User: The target is a hemerythrin-like domain-containing protein from Rhodobacterales, and the binder is a nanobody; each chain is numbered sequentially.
Target sequence: MDDLDLKTRSGLPEALRVLLQDYPREAWEADPGFSGLVQFWLERHMMFRRLTEAMQTDAEAEMDGRLDREAMAPRLARMGNMLIEQLHGHHQIEDHHYFPVLSGLDQRLTRGFEILDRDHHAMDGLLDRFARSANGVLQGQTETGPFRDELLSFSGMLERHLHDEEDLIVPVILRHGAGGLG
Starting nanobody: QVQLVESGGGLVQAGDSLRLSCAASGRTSSIYAMAWFRQAPGKEREFVAAINWKDGDTYYADSVRGRFTISKDNAKNTVNLRMNSLKSEDTAIYYCAAQVGPSYIIFPGHDFSGYWGQGTQVTVSS

The predicted pose of the binder on its target:
């Protein structure tokens, strides 16, 4: 398994994070290049994190007897389908519009965009596995504990991807501008 | 584009069985899942049953589990709903729906985004 695969990596190599030294996360909001596009992008990423956190909270509450299965079911279906639809759509826009432009702006970072593209291809399988696990709970075929474990695994890989993506794309946009992005 | 046509509806007596069929045409190679929904007069549309097109996994609403069986015929691009032990509460317009992918669906979702048929009436009299 490749150390840079989504399932195993602990972060992007330092060589792919060179712009982060010039554009550290704590300075992003104050940067003159911090535009509506970057803010919108980061807000979408936070939405994905909040959805996984909310589903985890519900699963754990059900396991602890603090939430009925009947009360959890419609919430899990709603939040899970929202995550699947919105994340897929987000990656489609990135693959077809944003990443082709951004990958051409700094040759040192081209491999970073290749890693993120591989992540997006892997995400289809992860979303399928997540959905099947959720369906198992809702159909009474599996317990909530195994689903919670699957959700935690998915959430960890999603966080790895989102974090690395932010570290790569925000500094590129702050440095080179959002002008070529529609 | 996917077109869906339901058939098999009608008037039956409580306790009877009925088989609905839904034929998909057009760009059917991308179908991920097919489902049946129903809408009784004055009520919201509700999920009935679904089947994953790749692996054949089935999903049912609690109100029909054990009485209804969904099945598919990939060669004919059809999905069937066998409804046994029908009750007056099963009276509704039954809609076939298809999700085209790569989207994956968690059932029972009420927001099945995809293609819909025109519906077929099932009426169960006592």
């Amino acid at each position: 398994m490749d150390d840079l695969d989504l399932k195993t990596r602990s972060g992007l190599p330092e060589a792919l994070r060179v712009l982060l030294q010039d554009y550290p996360r704590e300075a992003w909001e104050a940067d003159p290049g911090f535009s509506g596009l970057v803010q919108f992008w980061l807000e979408r990423h936070m939405m994905f994190r909040r959805l996984t956190e909310a589903m985890q909270t519900d699963a754990e509450a059900e396991m602890d007897g603090r939430l009925d299965r009947e009360a959890m079911a419609p919430r899990l279906a709603r939040m899970g389908n929202m995550l699947i639809e919105q994340l897929h759509g987000h990656h489609q826009i990135e693959d077809h519009h944003y990443f082709p432009v951004l990958s051409g702006l700094d040759q040192r970072l081209t491999r970073g965009f290749e890693i993120l593209d591989r992540d997006h291809h892997a995400m289809d399988g992860l979303l399928d596995r997540f959905a099947r696990s959720a369906n198992g709970v809702l159909q009474g075929q599996t317990e909530t504990g195994p689903f919670r474990d699957e959700l935690l695994s998915f959430s960890g890989m999603l966080e790895r991807h989102l974090h690395d993506e932010e570290d790569l794309i925000v500094p590129v946009i702050l440095r080179h501008g959002a002008g070529g992005l529609g | 584009q996917v077109q869906l046509v339901e058939s098999g509806g009608g008037l039956v007596q409580a306790g009877d069985s009925l088989r609905l069929s839904c034929a998909a045409s057009g760009r059917t190679s991308s179908i991920y899942a097919m489902a049946w929904f129903r809408q009784a007069p004055g009520k919201e549309r509700e999920f009935v049953a679904a089947i994953n097109w790749k692996d054949g996994d089935t999903y049912y609403a609690d109100s029909v589990r054990g009485r209804f069986t969904i099945s598919k015929d990939n060669a004919k691009n059809t999905v069937n709903l066998r409804m046994n032990s029908l009750k007056s509460e099963d009276t509704a317009i039954y809609y076939c729906a298809a999700q085209v992918g790569p989207s994956y669906i968690i059932f029972p979702g009420h927001d099945f985004s995809g293609y819909w048929g025109q519906g077929t009436q099932v009426t169960v009299s006592s």
All structures and binding effects here are computed, the effects coming from a structure prediction model's scoring of the interface; none is measured. The first variant is F107Y + G109A, both in CDR3. In the starting design, the backbone of F107 hydrogen-bonds to target N135, and G109 only grazes target N81. What happens?

Reply: The predicted effect is strongly positive, so this variant becomes the current lead. Yet the listed contacts stay the same: Y107 keeps the backbone bond to target N135, and A109 still just grazes N81. They don't explain the gain, and the two mutations can't be separated.

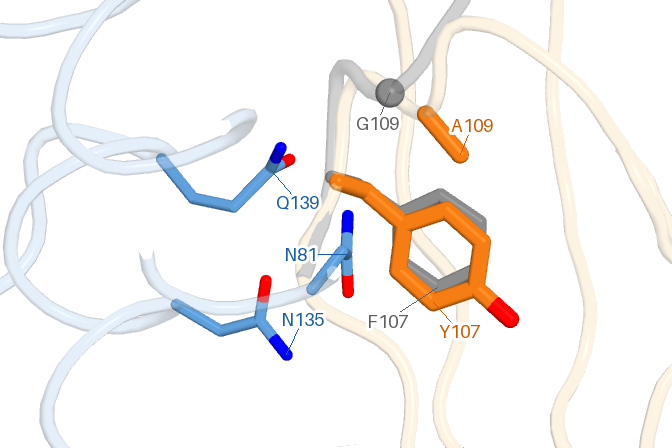
Binder mutations F107Y + G109A near target N81, N135 and Q139, with the old side chains gray, the new ones orange and the target's residues blue. Throughout, dashed lines are the polar contacts of just the one model drawn; the text counts only contacts that most of the models share.

User: Now Y59L + Y104N on that lead. Y59, in CDR2, packs against target N135 and Q139. Y104, in CDR3, packs on target D124, L127 and D128, and its side chain hydrogen-bonds to the backbone of D124. Does the interface tolerate both changes?

Reply: No, predicted affinity is far lower, and the lead stays as it was. The model no longer places the nanobody with confidence, so there are no new contacts to read. Both mutations remove an aromatic ring that lay against the target, which probably hurts, but the pair doesn't show which loss matters more.

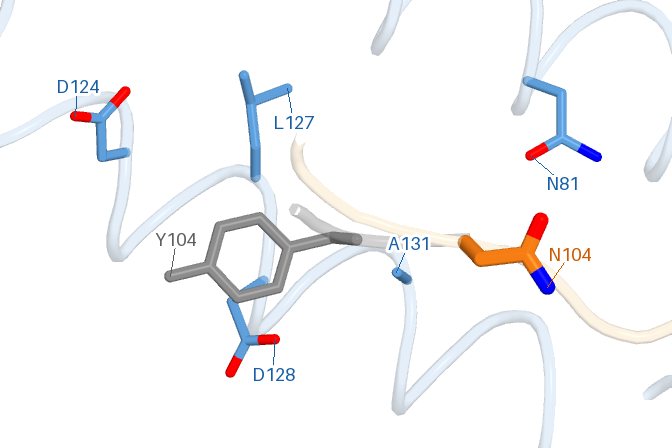
Binder mutation Y104N beside target D124, L127 and D128.

User: What about Y59E + I106L? Y59 has the same packing on target N135 and Q139. I106, in CDR3, sits against target A77, G80, I84, A131 and A134, while its backbone hydrogen-bonds to N81.

Reply: This variant ranks far worse and is dropped. Again the predicted placement is too uncertain to assign contacts to E59 or L106. Glutamate replaces a ring with a negative charge, a likely handicap beside N135 and Q139, whereas isoleucine to leucine is a mild swap. The pair alone can't settle the blame.

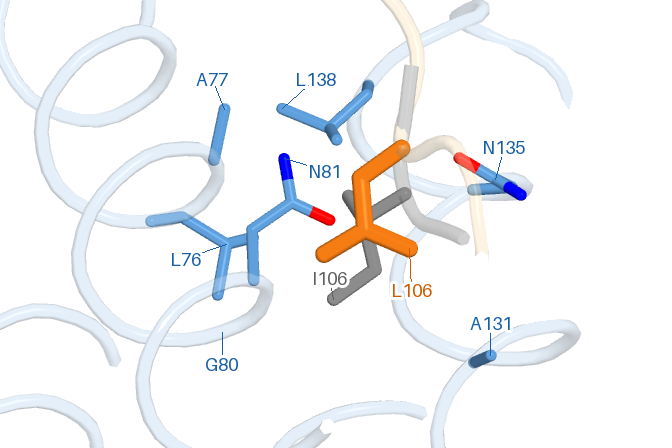
Binder mutation I106L beside target A77, G80, N81 and A131.

User: Next, A109G + S113A, still on the lead with Y107 and A109. A109 makes only a slight contact with target N81, and S113 has no steady contact with the target.

Reply: The predicted effect is strongly negative, so A109 and S113 stay. The nanobody shifts: Y60 and R65 lose their hydrogen bonds to target Q139, and Y104 leaves D124 for N81. S103 now packs on D128 and I105 on A77, without rescuing the variant. The small contacts at the mutated positions don't explain so large a drop.

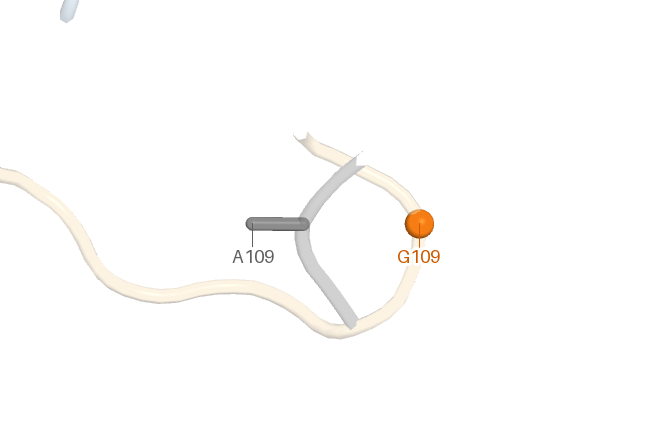
Binder mutation A109G, with the old binder laid onto the new pose and no target residue close enough to be drawn.

User: Then Y59N + I105Y. Y59 still packs on target N135 and Q139, and I105 offers a backbone hydrogen bond to N135.

Reply: Predicted affinity falls sharply, and the current lead is unchanged. There are gains: Y105 packs on target N81 and E85, hydrogen-bonds to E85 and keeps the backbone bond to N135, while Y32 bonds to D128. But N59 touches only Q139, and Y104 loses its packing on D124, L127 and D128. The bulkier residue at 105 may displace Y104, though Y59N could contribute too.

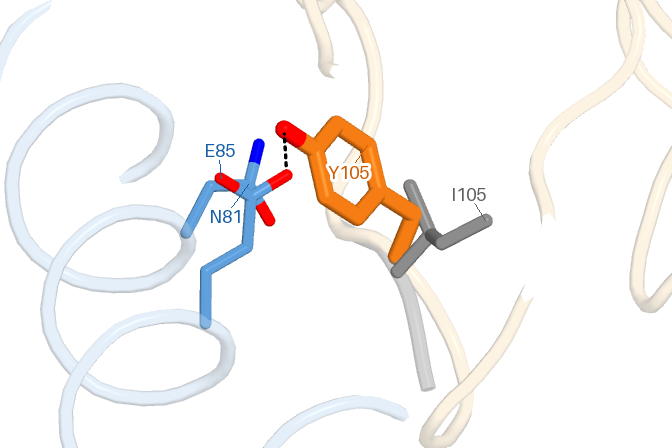
Binder mutation I105Y beside target N81 and E85.

User: Consider P102L + P108L in CDR3. In the lead, P102 packs on target I84, and P108 lightly touches A77 and L138.

Reply: It ranks far worse, so both prolines remain. The model finds no reliable placement, leaving the leucines without assignable contacts. Since leucine is also nonpolar, lost greasiness is an unlikely cause; the contacts don't reveal the real one, or which position is responsible.

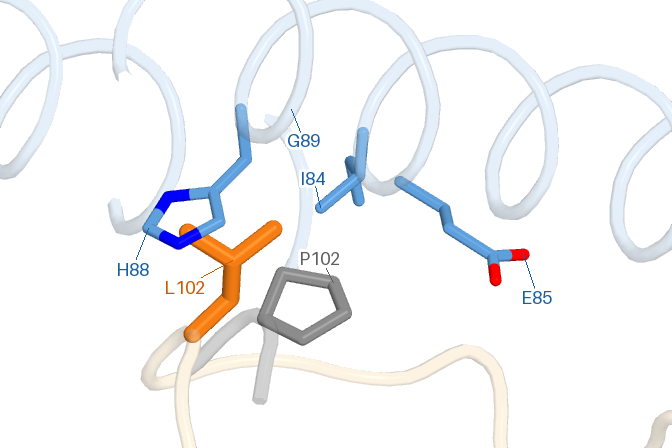
Binder mutation P102L near target I84, E85 and H88, with the variant laid onto the earlier design's pose.

User: Y104F + S113F keeps a ring at 104. Y104 packs on target D124, L127 and D128 and hydrogen-bonds to the backbone of D124; S113 has no steady target contact. Is the ring enough?

Reply: Not in this pairing: the predicted effect is strongly negative, and the lead stands. F104 ends up against target N81, the pose shifts, and D111 forms a salt bridge with target R78. Phenylalanine lacks the hydroxyl needed for tyrosine's side-chain hydrogen bond, a plausible cause, though S113F may share it.

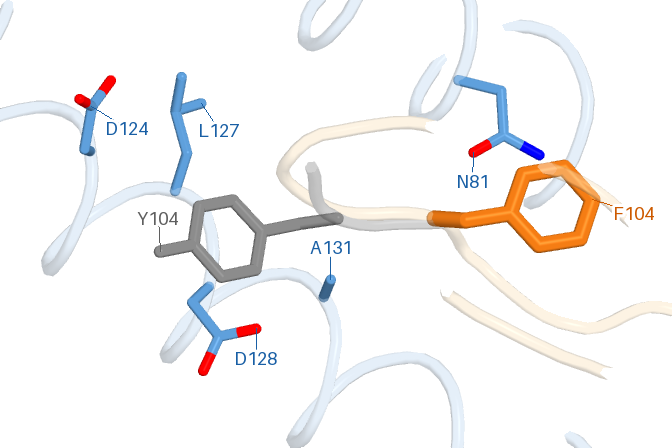
Binder mutation Y104F among target N81, D124, L127 and D128.

User: I106L returns, now with A33V. A33, in CDR1, has no steady target contact. I106 packs on target A77, G80, I84, A131 and A134, with its backbone bonded to N81.

Reply: This variant ranks better and becomes the current lead, carrying V33 and L106 forward. L106 keeps the backbone bond to N81 and the packing on A77, G80, A131 and A134, but trades I84 for L138. Leucine's nonpolar side chain evidently suits this patch, so Y59E looks the likelier culprit in the earlier I106L variant. V33 still touches nothing, and its share of the gain is unknown.

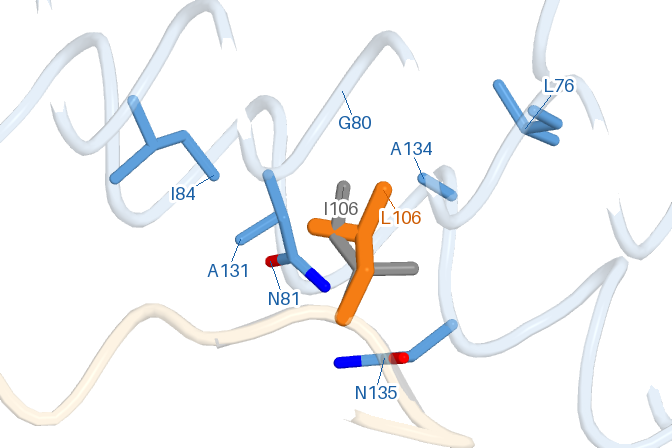
Binder mutation I106L beside target G80, I84, A131 and A134.

User: On this new lead, try P102I + P108S. P102 now packs on target H88, and P108 just brushes A77.

Reply: Predicted affinity is far lower, so the mutations are not kept. I102 still packs on H88, but S108 has no steady contact and the whole pose differs. Keeping the H88 contact is evidently not sufficient. As with the leucine pair, both prolines changed together, so neither can be singled out.

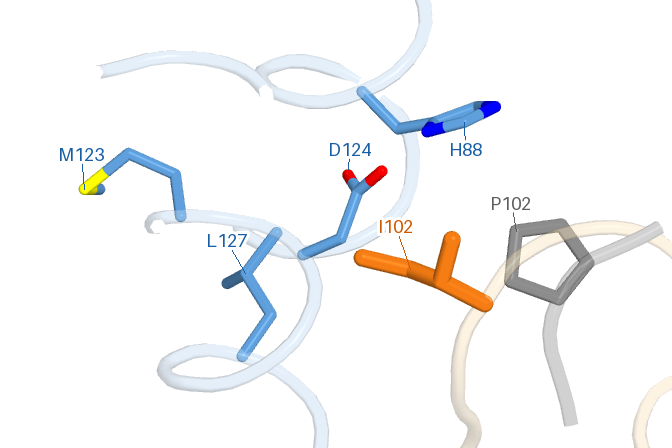
Binder mutation P102I near target H88, D124 and L127.

User: Y104M + L106A changes two well-packed residues. Y104 lies against target I84, D124, L127 and D128 and hydrogen-bonds to D124. L106 packs on A77, G80, A131, A134 and L138, with its backbone bonded to N81.

Reply: The variant ranks far worse, and the lead is retained. No trustworthy placement emerges for M104 or A106. Methionine has neither ring nor hydroxyl, and alanine is too small to fill leucine's space, so either change could plausibly weaken the interface.

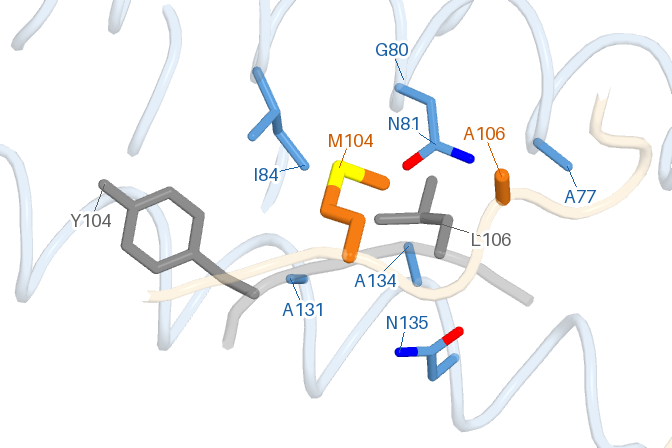
Binder mutations Y104M + L106A near target G80, N81, I84 and A131, with the variant laid onto the earlier design's pose.

User: And lysine at both, Y104K + L106K, replacing those same contacts? Target D124 and D128 are acidic, after all.

Reply: The predicted effect is again strongly negative, and Y104 and L106 stay. The nanobody isn't confidently placed, so no lysine contact can be claimed. Opposite charge near D124 and D128 doesn't save the pair, perhaps because K106 brings a charge to a largely nonpolar patch.

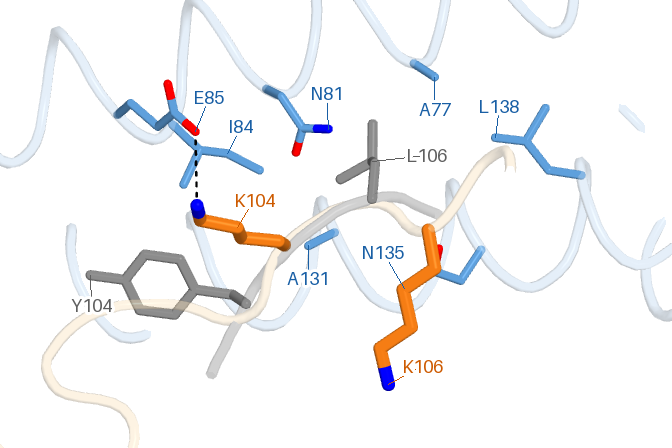
Binder mutations Y104K + L106K near target A77, N81, I84 and A131.

User: Q99H + P102H puts two histidines in CDR3. Q99 has no steady target contact, and P102 packs on target H88.

Reply: Predicted affinity is higher, making this the current lead with H99 and H102. H102 still packs on target H88, while H99 gains a marginal touch on E85. An aromatic side chain may suit the spot beside H88, but the two mutations were not tested apart.

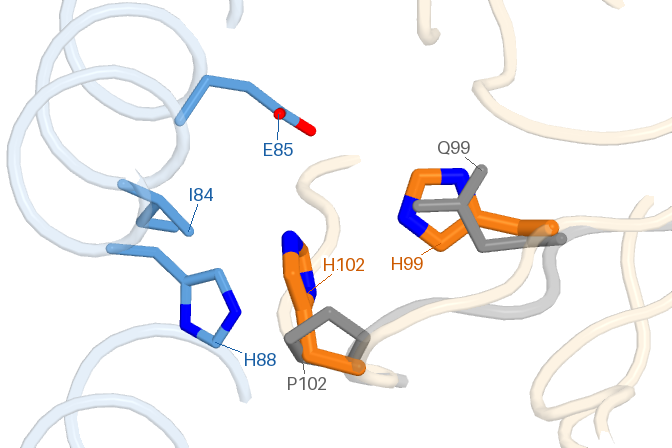
Binder mutations Q99H + P102H beside target I84, E85 and H88.

User: From there, N52Q + Y107P. N52, in CDR2, barely reaches target R132, and Y107 has its backbone hydrogen bond to N135.

Reply: It ranks worse, a plain drop, and the lead holds. Q52 packs on R132, Y32 bonds to target D128 and F47 packs on Q139. Against that, P107 only grazes A77 and N81, the bond to N135 is gone, and Y60 and R65 lose their bonds to Q139. The shift also brings D55 close to target D128; repulsion between like charges may add to the cost.

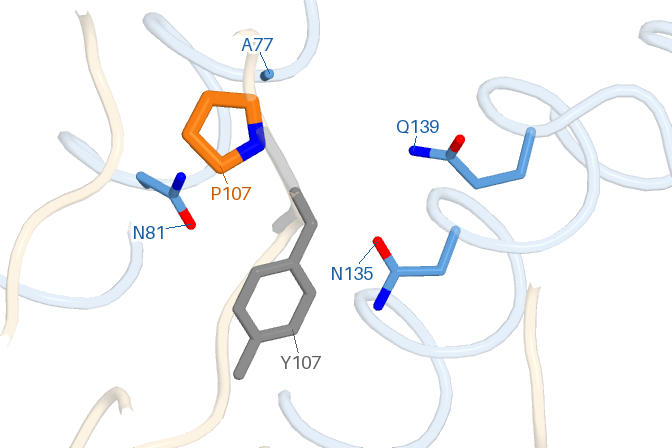
Binder mutation Y107P near target A77, N81 and N135.

User: How about Y59F + L106Q? Y59 packs on target N135 and Q139. L106 covers L76, A77, G80, A131, A134 and L138, and its backbone bonds to N81.

Reply: The predicted effect is strongly negative, so neither mutation is carried forward. The placement is uncertain once more, and no new contacts can be assigned. Polar glutamine is a poor match for L106's mostly nonpolar surroundings, a likely reason, but F59 also lacks tyrosine's hydroxyl and can't be cleared.

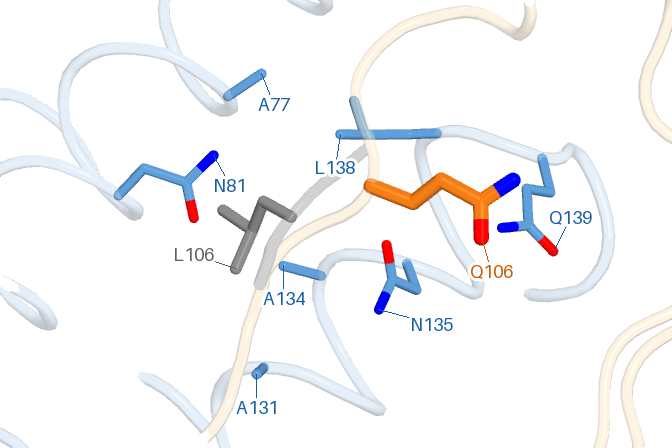
Binder mutation L106Q near target A77, A131, A134 and L138.

User: H102V + A109G revisits two positions. H102 packs on target H88; A109 lightly touches N81.

Reply: Predicted affinity is far lower, and H102 and A109 remain. V102 still packs on H88, but G109 has no steady contact. The pose shifts, Y60 and R65 lose their bonds to Q139, and Y104 moves to N81 and makes a backbone bond to N135, while S103 packs on D128. The earlier A109G variant lost the same Q139 bonds, which makes glycine a suspect, though H102V may contribute.

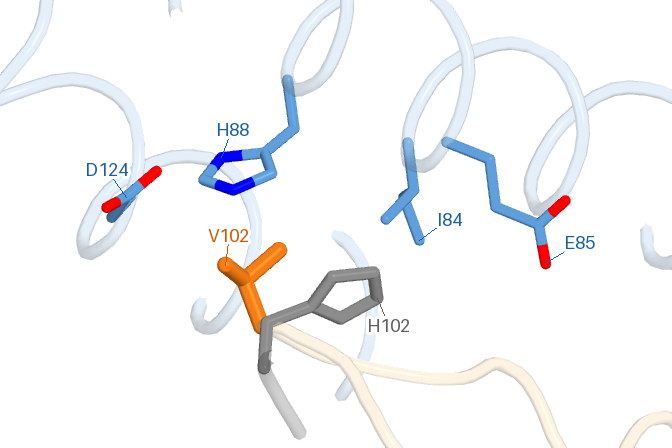
Binder mutation H102V near target I84, E85, H88 and D124.

User: Last, D55E + D57Q in CDR2. Both aspartates form salt bridges with target R132.

Reply: The variant ranks about level with the lead, so the lead is kept. Neither E55 nor Q57 holds a steady target contact: both salt bridges vanish with no clear predicted penalty. They probably contribute little to the predicted binding here.

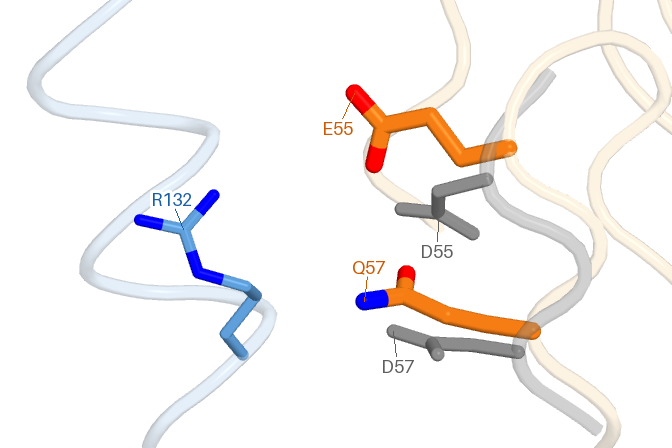
Binder mutations D55E + D57Q beside target R132.

User: So which design finishes best?

Reply: The Q99H + P102H variant, which also carries F107Y, G109A, A33V and I106L. It ranks far better than the starting nanobody, and its predicted interface is confident.
Final nanobody: QVQLVESGGGLVQAGDSLRLSCAASGRTSSIYVMAWFRQAPGKEREFVAAINWKDGDTYYADSVRGRFTISKDNAKNTVNLRMNSLKSEDTAIYYCAAHVGHSYILYPAHDFSGYWGQGTQVTVSS

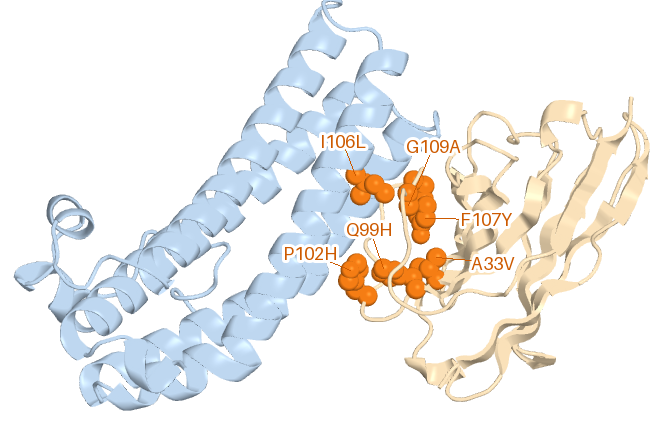
The whole final complex, with the target pale blue, the binder pale orange and the side chains that differ from the start shown as orange spheres.

User: What does this target want from a binder?

Reply: The predictions favor a nonpolar residue of good size at 106, over the target's A77, G80, A131, A134 and L138. Isoleucine and leucine both serve; alanine, lysine and glutamine appear only in failed variants, always alongside a change at 59 or 104.

They also favor keeping tyrosine at 104, facing D124, L127 and D128, and at 59, against N135 and Q139. Every replacement tried at either position ranks far worse, even phenylalanine, but always with a second mutation. At 102, beside target H88, proline and histidine appear in leads, whereas leucine, isoleucine and valine fail in company with changes at 108 or 109. More grease there is no safe bet.

Alanine looks preferable to glycine at 109, and proline at 107 is best avoided, each with the doubt of paired changes. It also seems wise to preserve the Y60 and R65 bonds to target Q139, which disappear in several poorer variants, though neither residue was mutated. The salt bridges to R132 look expendable, so new charge there is a lower priority than keeping the tyrosines and the nonpolar contact at 106.